Designing a minibinder against the flagellar export chaperone FliS

The target is the flagellar export chaperone FliS from Algiphilus: MSLAYAQAVNHYGQSGPLAHAAEQSPHQLIECLLAGALSRIAQARRALATGDASARGLHSSRVIDIIGYLDGILDPKAGGELTTRLRSLYDYCIRRIFEANTRQDDAAYQEVADLISEVKSAWDQLPSRMHAAEVSPS

The starting binder is: EAFRRYFGKDLDEETRAKREFAENYLAPELREAFDEGADEEELLERAERALERFLEDHKDEGFDREEVEYWWPGVLFLILVDLRLRRREEDDDD

Predicted complex (target, then binder):
Amino acid sequence: MSLAYAQAVNHYGQSGPLAHAAEQSPHQLIECLLAGALSRIAQARRALATGDASARGLHSSRVIDIIGYLDGILDPKAGGELTTRLRSLYDYCIRRIFEANTRQDDAAYQEVADLISEVKSAWDQLPSRMHAAEVSPS
Amino acid sequence: EAFRRYFGKDLDEETRAKREFAENYLAPELREAFDEGADEEELLERAERALERFLEDHKDEGFDREEVEYWWPGVLFLILVDLRLRRREEDDDD
């Protein structure tokens, strides 16, 4: 359900030219998703520490949904080996979150947070002028 | 989304251009800069020079400069992720 919705959002973002000009840049969306994944991991870790298995499962499920969306928006033909490596990273993170939740393993949550932080840092390195160029009409 | 287009036969030329830029212009330049210890500002300057070299080398091929400027930040992102993950793996191995 969430994955199908995320893929529909991906197609929506590509089909609306004026939507790109309206500050709904893909950069801002990806940034929010990466930050959201980190926030949900932190919440899962807090739920683990307090023994709240229901909250831990919920937040872990949300992390998996977000990473699945990020995986789904990758262009399989762009970048070749680079795209393949990022998809493998996302697949690993999803499996690792599942394990962290089922085995109540805080170190596994931390590992995924560290990996997603690297992706977010790379995303944040893109300067804002590239965001403006993407939304500028020609 | 700004970095992605729907796949199809008519899009094969764009996919080829992305791969050419990534593999033969951007990745080699940024890997070299990264190994030399370049900071983030220098990496970006080198990336922009690689883009200009790509556009100049292909100016007679009818490339749509606006389309390249539209998709190249996504290629840059993928390479930056790769560099950061390689750095992390090297630190763990050492």

All structures and binding outcomes here are computational predictions, and none comes from an assay.

1. What happens with the binder replacements I79Q and R84N, both in helix 4? I79 rests on target L82, while R84 forms a salt bridge with target E118 and touches S121 and A122. Result: predicted affinity is about unchanged, and the starting design remains the incumbent, the best so far. Q79 still meets target L82, and N84 hydrogen-bonds to the backbone of E118. The pose shifts and binder L80 leaves target Q125, so the new bond may offset what is lost.

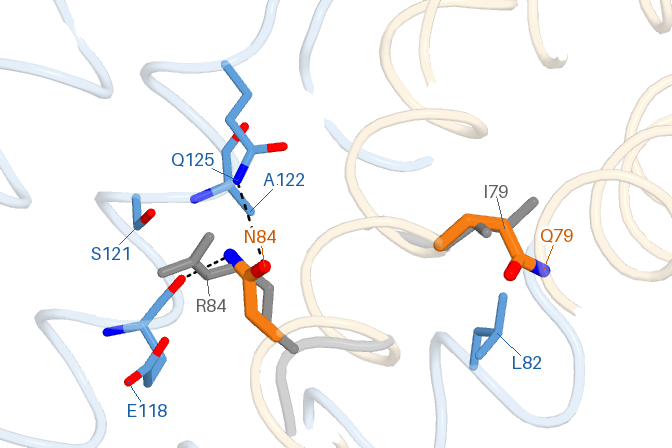
R84N and I79Q beside target L82, E118, S121 and A122, with old side chains in gray, new ones in orange and target residues in blue. Only one of the repeated predictions is pictured each time, with dashes for its possible hydrogen bonds; a bond that most other predictions lack is treated as absent in the text.

2. How does the binder fare with R4A and L85M? R4, in helix 1, has no lasting target contact, and L85, in helix 4, lies against target L89. Result: the variant ranks higher and becomes the incumbent. M85 keeps target L89 and also reaches E118. The longer, flexible methionine plausibly fills this site better, though its effect cannot be separated from that of R4A.

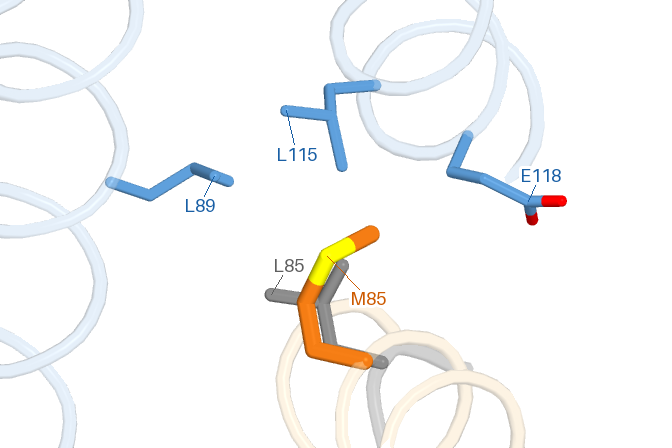
L85M with target L89, L115 and E118.

3. What follows from D82L and R84P in helix 4? Binder D82 touches target L82 and pairs with the charge of R85. Binder R84 bridges to target E118, lies along S121 and A122, and hydrogen-bonds to Q125. Result: predicted affinity falls sharply, and the incumbent stays. No reliable binding pose emerges. Proline probably disrupts the helix, and neither new side chain can form a salt bridge.

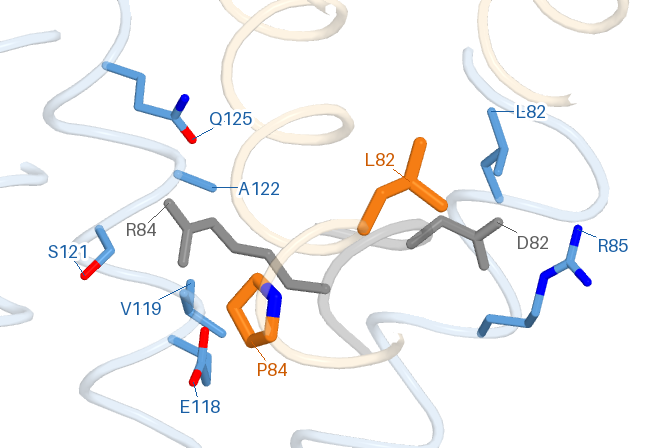
R84P and D82L laid onto the earlier pose, near target L82, R85, E118 and Q125.

4. What should we expect of Y6L, K9Y and F77L? Y6 in helix 1 and K9 in a loop hold no steady contact, while F77 in helix 4 sits among target L86, V119, A122, W123 and L126. Result: the variant comes out far behind in the prediction and is dropped. It cannot be placed on the target with confidence. Leucine may be too small for this hydrophobic pocket, although the other replacements could contribute.

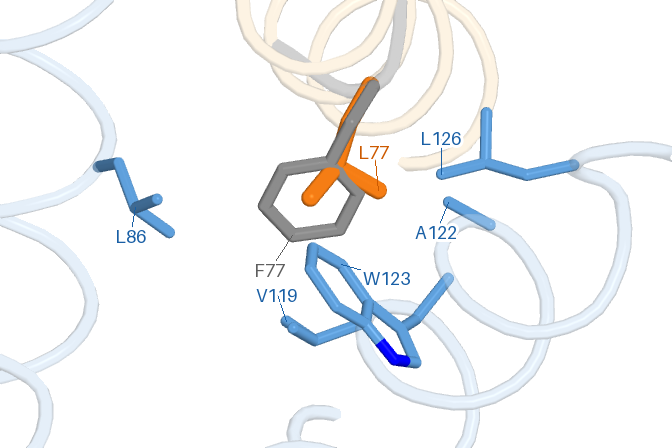
F77L laid onto the earlier pose, among target L86, V119, A122, W123 and L126.

5. And G8I, K18M and F77Y? G8 is a loop residue with no regular target partner, K18 in helix 2 touches target A78, and F77 occupies the pocket around target W123. Result: the predicted effect is strongly negative, so the incumbent holds. The bound arrangement becomes uncertain. Tyrosine may bury a hydroxyl among nonpolar side chains, and losing glycine could also strain the loop.

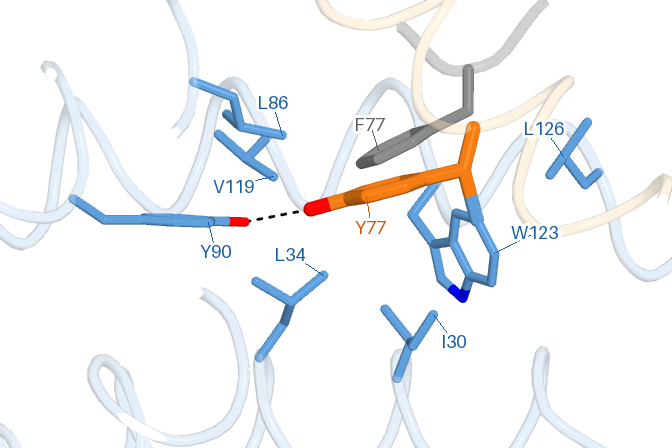
F77Y with target I30, L34, L86, Y90 and W123.

6. What comes of shortening side chains in helix 3 with E40A, L44V and E48D? E40 touches target Q125, L44 rests on target P127, and E48 forms a salt bridge with target R129. Result: the set is expected to reduce affinity and is not kept. Each new residue retains its partner, so the contacts do not explain the loss. Valine and aspartate favor helices less than the residues they replace, which may matter.

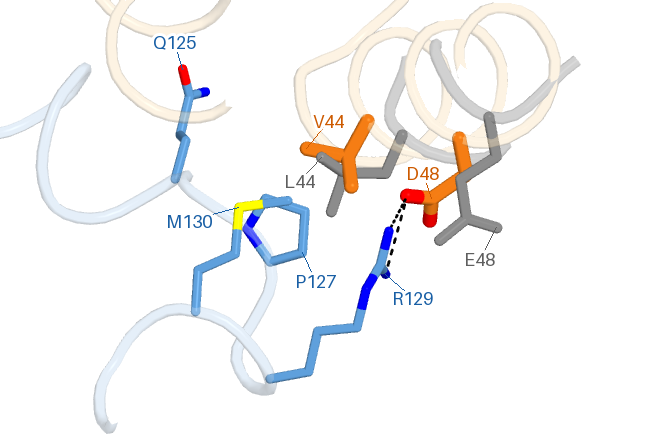
L44V and E48D near target Q125, P127, R129 and M130.

7. Where do E40D, Y70R and W72L leave the design? E40 lies against target Q125, and in helix 4, Y70 touches target E134 and W72 touches target M130. Result: predicted affinity rises, and all three enter the incumbent. D40 now hydrogen-bonds to target Q125, L72 keeps M130, and R70 has no steady partner. The new bond may help, and leucine seems sufficient against the methionine, but no single replacement can take the credit.

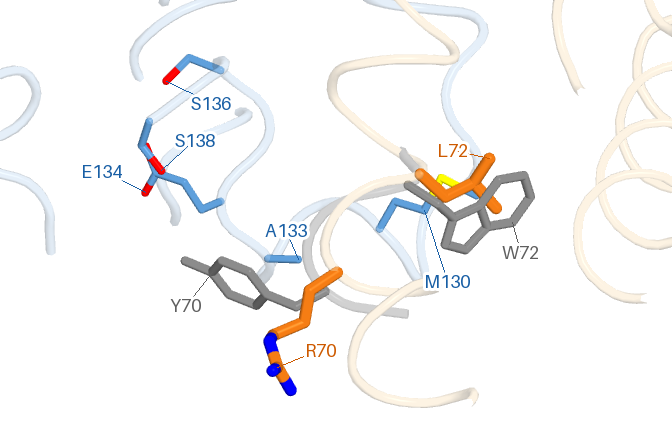
Y70R and W72L near target M130, A133 and E134.

8. What about larger side chains in helix 4, with G74V, V81M and D82Y? G74 grazes target V135, V81 sits against target V119, and D82 engages target L82 and R85. Result: the variant ranks far lower and is set aside. The prediction settles on no trustworthy pose. Added bulk may keep the helix from seating, and tyrosine cannot supply the charge that pairs with target R85.

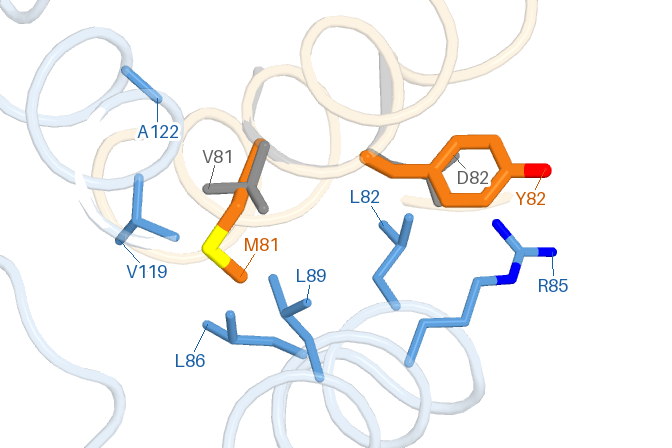
D82Y and V81M laid onto the earlier pose, near target L82, R85, L86 and V119.

9. How do L78Q and R88K play out in helix 4? L78 nestles against target L82 and L86, and R88 leans on target L115. Result: predicted affinity falls, leaving the incumbent in place. Q78 keeps target L86 and hydrogen-bonds to the side chain and backbone of T83, K88 keeps target L115, and binder K18 gains a salt bridge with target D75. However, Q78 does not retain target L82, and binder F77 loses L86. The new polar contacts apparently fail to repay the lost hydrophobic packing.

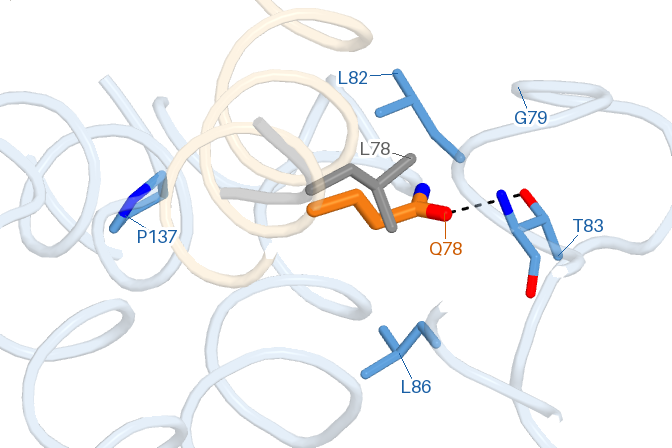
L78Q with target L82, T83 and L86.

10. What is the effect of L43F and R70A? L43 in helix 3 only brushes target Q125, and R70 has no persistent contact. Result: the pair comes out behind in the prediction and is discarded. F43 still only brushes Q125, A70 finds no partner, and binder P73 loses target V135. An indirect change in how the binder's helices sit is possible, but the contacts say little more.

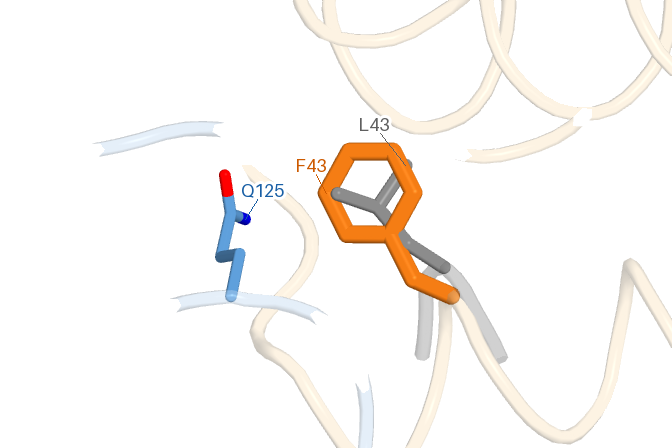
L43F beside target Q125.

11. What do K9R, E23Q and R84K do together? K9 has no stable contact, E23 in helix 2 hydrogen-bonds to the backbone of target E81, and R84 engages target E118, S121, A122 and Q125. Result: the variant ranks about level with the incumbent, which stays. K84 keeps those neighbors and hydrogen-bonds to S121 and Q125, but lacks the salt bridge. Q23 loses the backbone bond, R9 has no partner, and binder L80 leaves target Q125. None of these lost contacts appears essential.

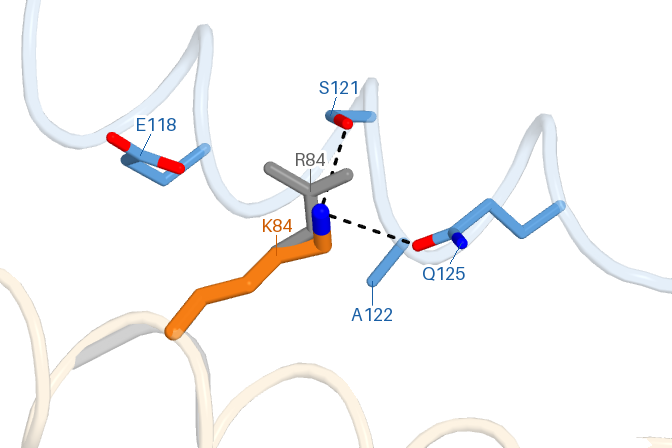
R84K with target E118, S121, A122 and Q125.

12. How does the prediction respond to T15E, L78V and R84T? T15 in helix 2 skims target K77, L78 covers target L82 and L86, and R84 spans the target surface from E118 to Q125. Result: the set is expected to reduce affinity greatly and is not adopted. No dependable complex is modelled. Valine and threonine are short and branch near the backbone, so they may both fall short of their partners and weaken helix 4.

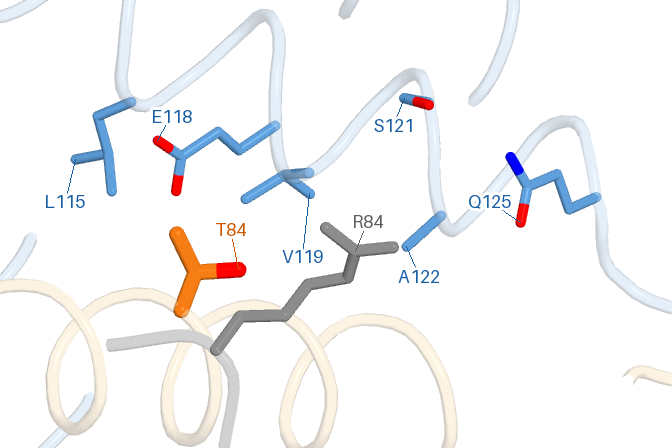
R84T near target E118, S121, A122 and Q125.

13. What if the replacements are T15A, F77L and V81L? T15 lightly touches target K77, F77 fills the pocket around target W123, and V81 meets target V119. Result: predicted affinity falls steeply, and the incumbent is retained. The binder finds no well-defined position. As in round 4, losing the aromatic ring is a likely cause, and a larger residue one turn along the helix does not appear to compensate.

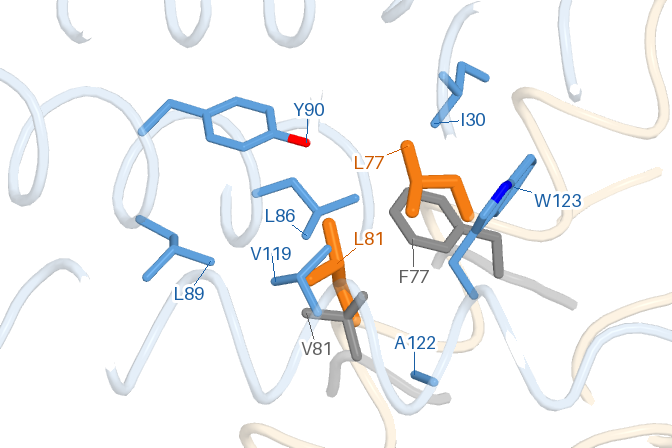
F77L and V81L among target L86, L89, V119, A122 and W123.

14. What might arginines do, placed as K9R, E20R and E89R? These binder positions lie in a loop, helix 2 and helix 4 respectively, and none contacts the target steadily. Result: the variant comes out ahead in the prediction and becomes the incumbent. The arginines make no steady contacts either, so direct interactions do not explain the gain. Reducing the binder's net negative charge, or altering charge pairs within it, might contribute.

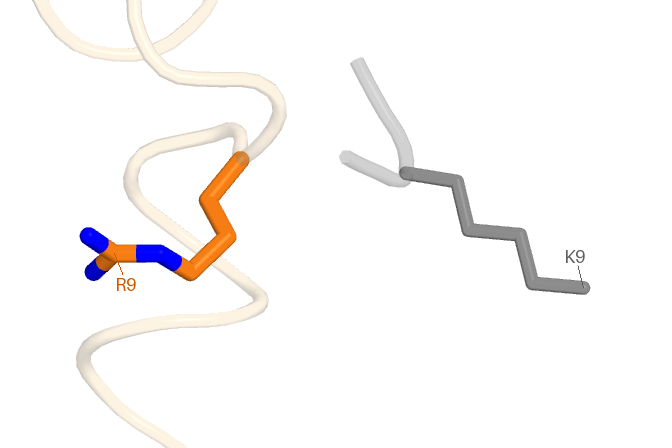
K9R with the old binder laid onto the new pose, and no target residue close enough to be drawn.

15. Where does a design with D40S, L44F and M85H rank? D40 hydrogen-bonds to target Q125, L44 sits on target P127, and M85 touches target L89 and E118. Result: it ranks far lower and is not carried forward. Its placement on the target is unreliable. Phenylalanine may crowd the proline, and the more polar histidine may suit target L89 poorly, but the causes cannot be separated.

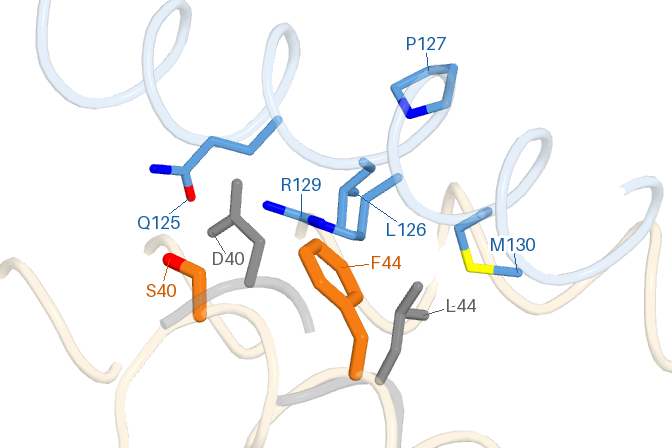
L44F and D40S near target Q125, P127 and R129.

16. What becomes of the binder with A2S, L44Y and F77L? A2 in helix 1 has no lasting contact in the incumbent, L44 meets target P127, and F77 now touches target P137 as well as its pocket. Result: the predicted effect is heavily negative, and the incumbent stands. No convincing pose is found. F77L has now accompanied a large loss with different companions each time, which points to the phenylalanine, though a ring at position 44 is also suspect.

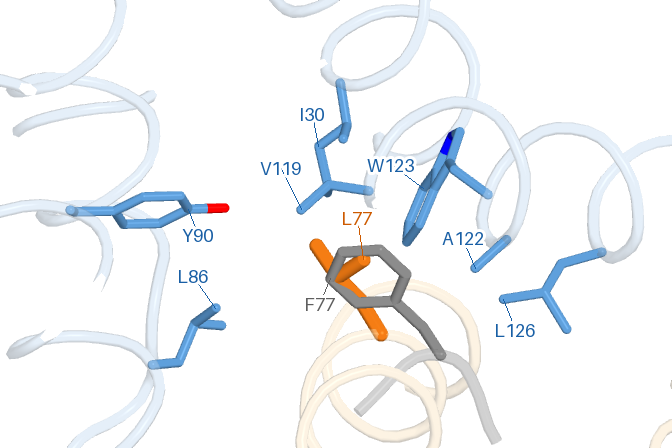
F77L among target L86, Y90, V119, W123 and L126.

17. How do P73E, L76F and L78M affect helix 4's fit? P73 touches target M130 and V135, L76 touches target L126 and M130, and L78 touches target L82, L86 and S138. Result: the variant ranks lower and is left behind. E73 keeps only target M130, F76 adds P127, and M78 exchanges S138 for T83. The lost contacts with the target's tail may outweigh the additions, or the new side chains may simply fit less well.

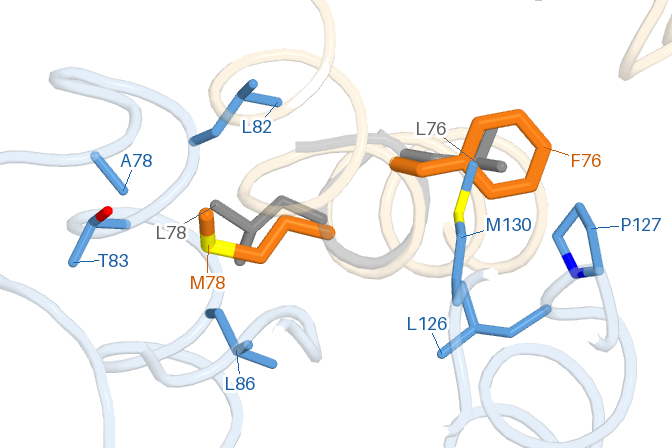
L78M and L76F with target L82, T83, L86, L126, P127 and M130.

18. What do A2D and R84K bring? A2 has no steady partner, while R84 forms its salt bridge with target E118, touches S121 and A122, and hydrogen-bonds to Q125. Result: predicted affinity stays about the same, and the incumbent is unchanged. D2 finds no partner, and K84 again gives up the salt bridge while hydrogen-bonding to target S121 and Q125. As in round 11, lysine's long chain seems an adequate substitute for arginine's.

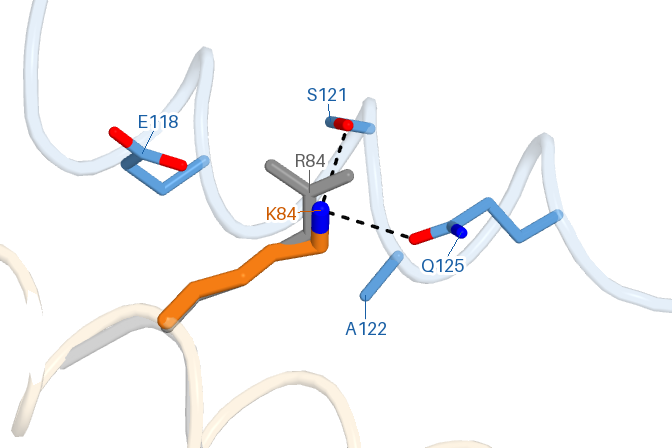
R84K beside target E118, S121, A122 and Q125.

The best design overall is the incumbent from round 14, which carries R4A, K9R, E20R, E40D, Y70R, W72L, L85M and E89R. It ranks far higher than the start, and its interface is predicted with confidence. Its sequence is: EAFARYFGRDLDEETRAKRRFAENYLAPELREAFDEGADDEELLERAERALERFLEDHKDEGFDREEVERWLPGVLFLILVDLRMRRRREDDDD

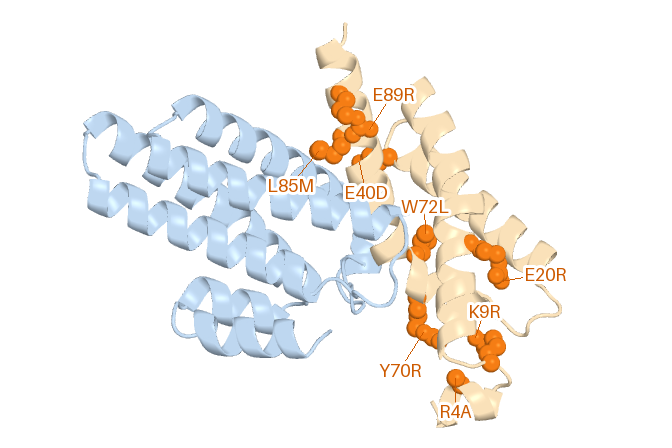
The whole final complex, with the target in pale blue, the binder in pale orange and the side chains that differ from the start as orange spheres.

So what does this target want from a binder? Every round changes several residues, so lessons about single positions are inferences. The predictions favor a closely fitted hydrophobic face on helix 4, centered on F77 in the pocket of target L86, V119, A122, W123 and L126. Around it they favor leucine at 78 against target L82 and L86, a compact valine at 81 against V119, and methionine at 85 against L89 and E118. Binder L72, P73 and L76 cover target M130, and L44 in helix 3 covers target P127.

At the polar edges, the favored design offers acidic side chains: D82 to target R85, E48 to target R129, and D40 to target Q125. Binder position 84 is more forgiving, accepting arginine, lysine or, alongside I79Q, asparagine. Arginines away from the interface also accompany a predicted gain, for reasons that remain unclear.

The predictions disfavor designs that exchange F77 for leucine or tyrosine, replace the leucines at 44 or 78, add bulk at 81 and 82, or put proline at 84. Above all, they favor preserving the hydrophobic fit over trading it for extra polar contacts.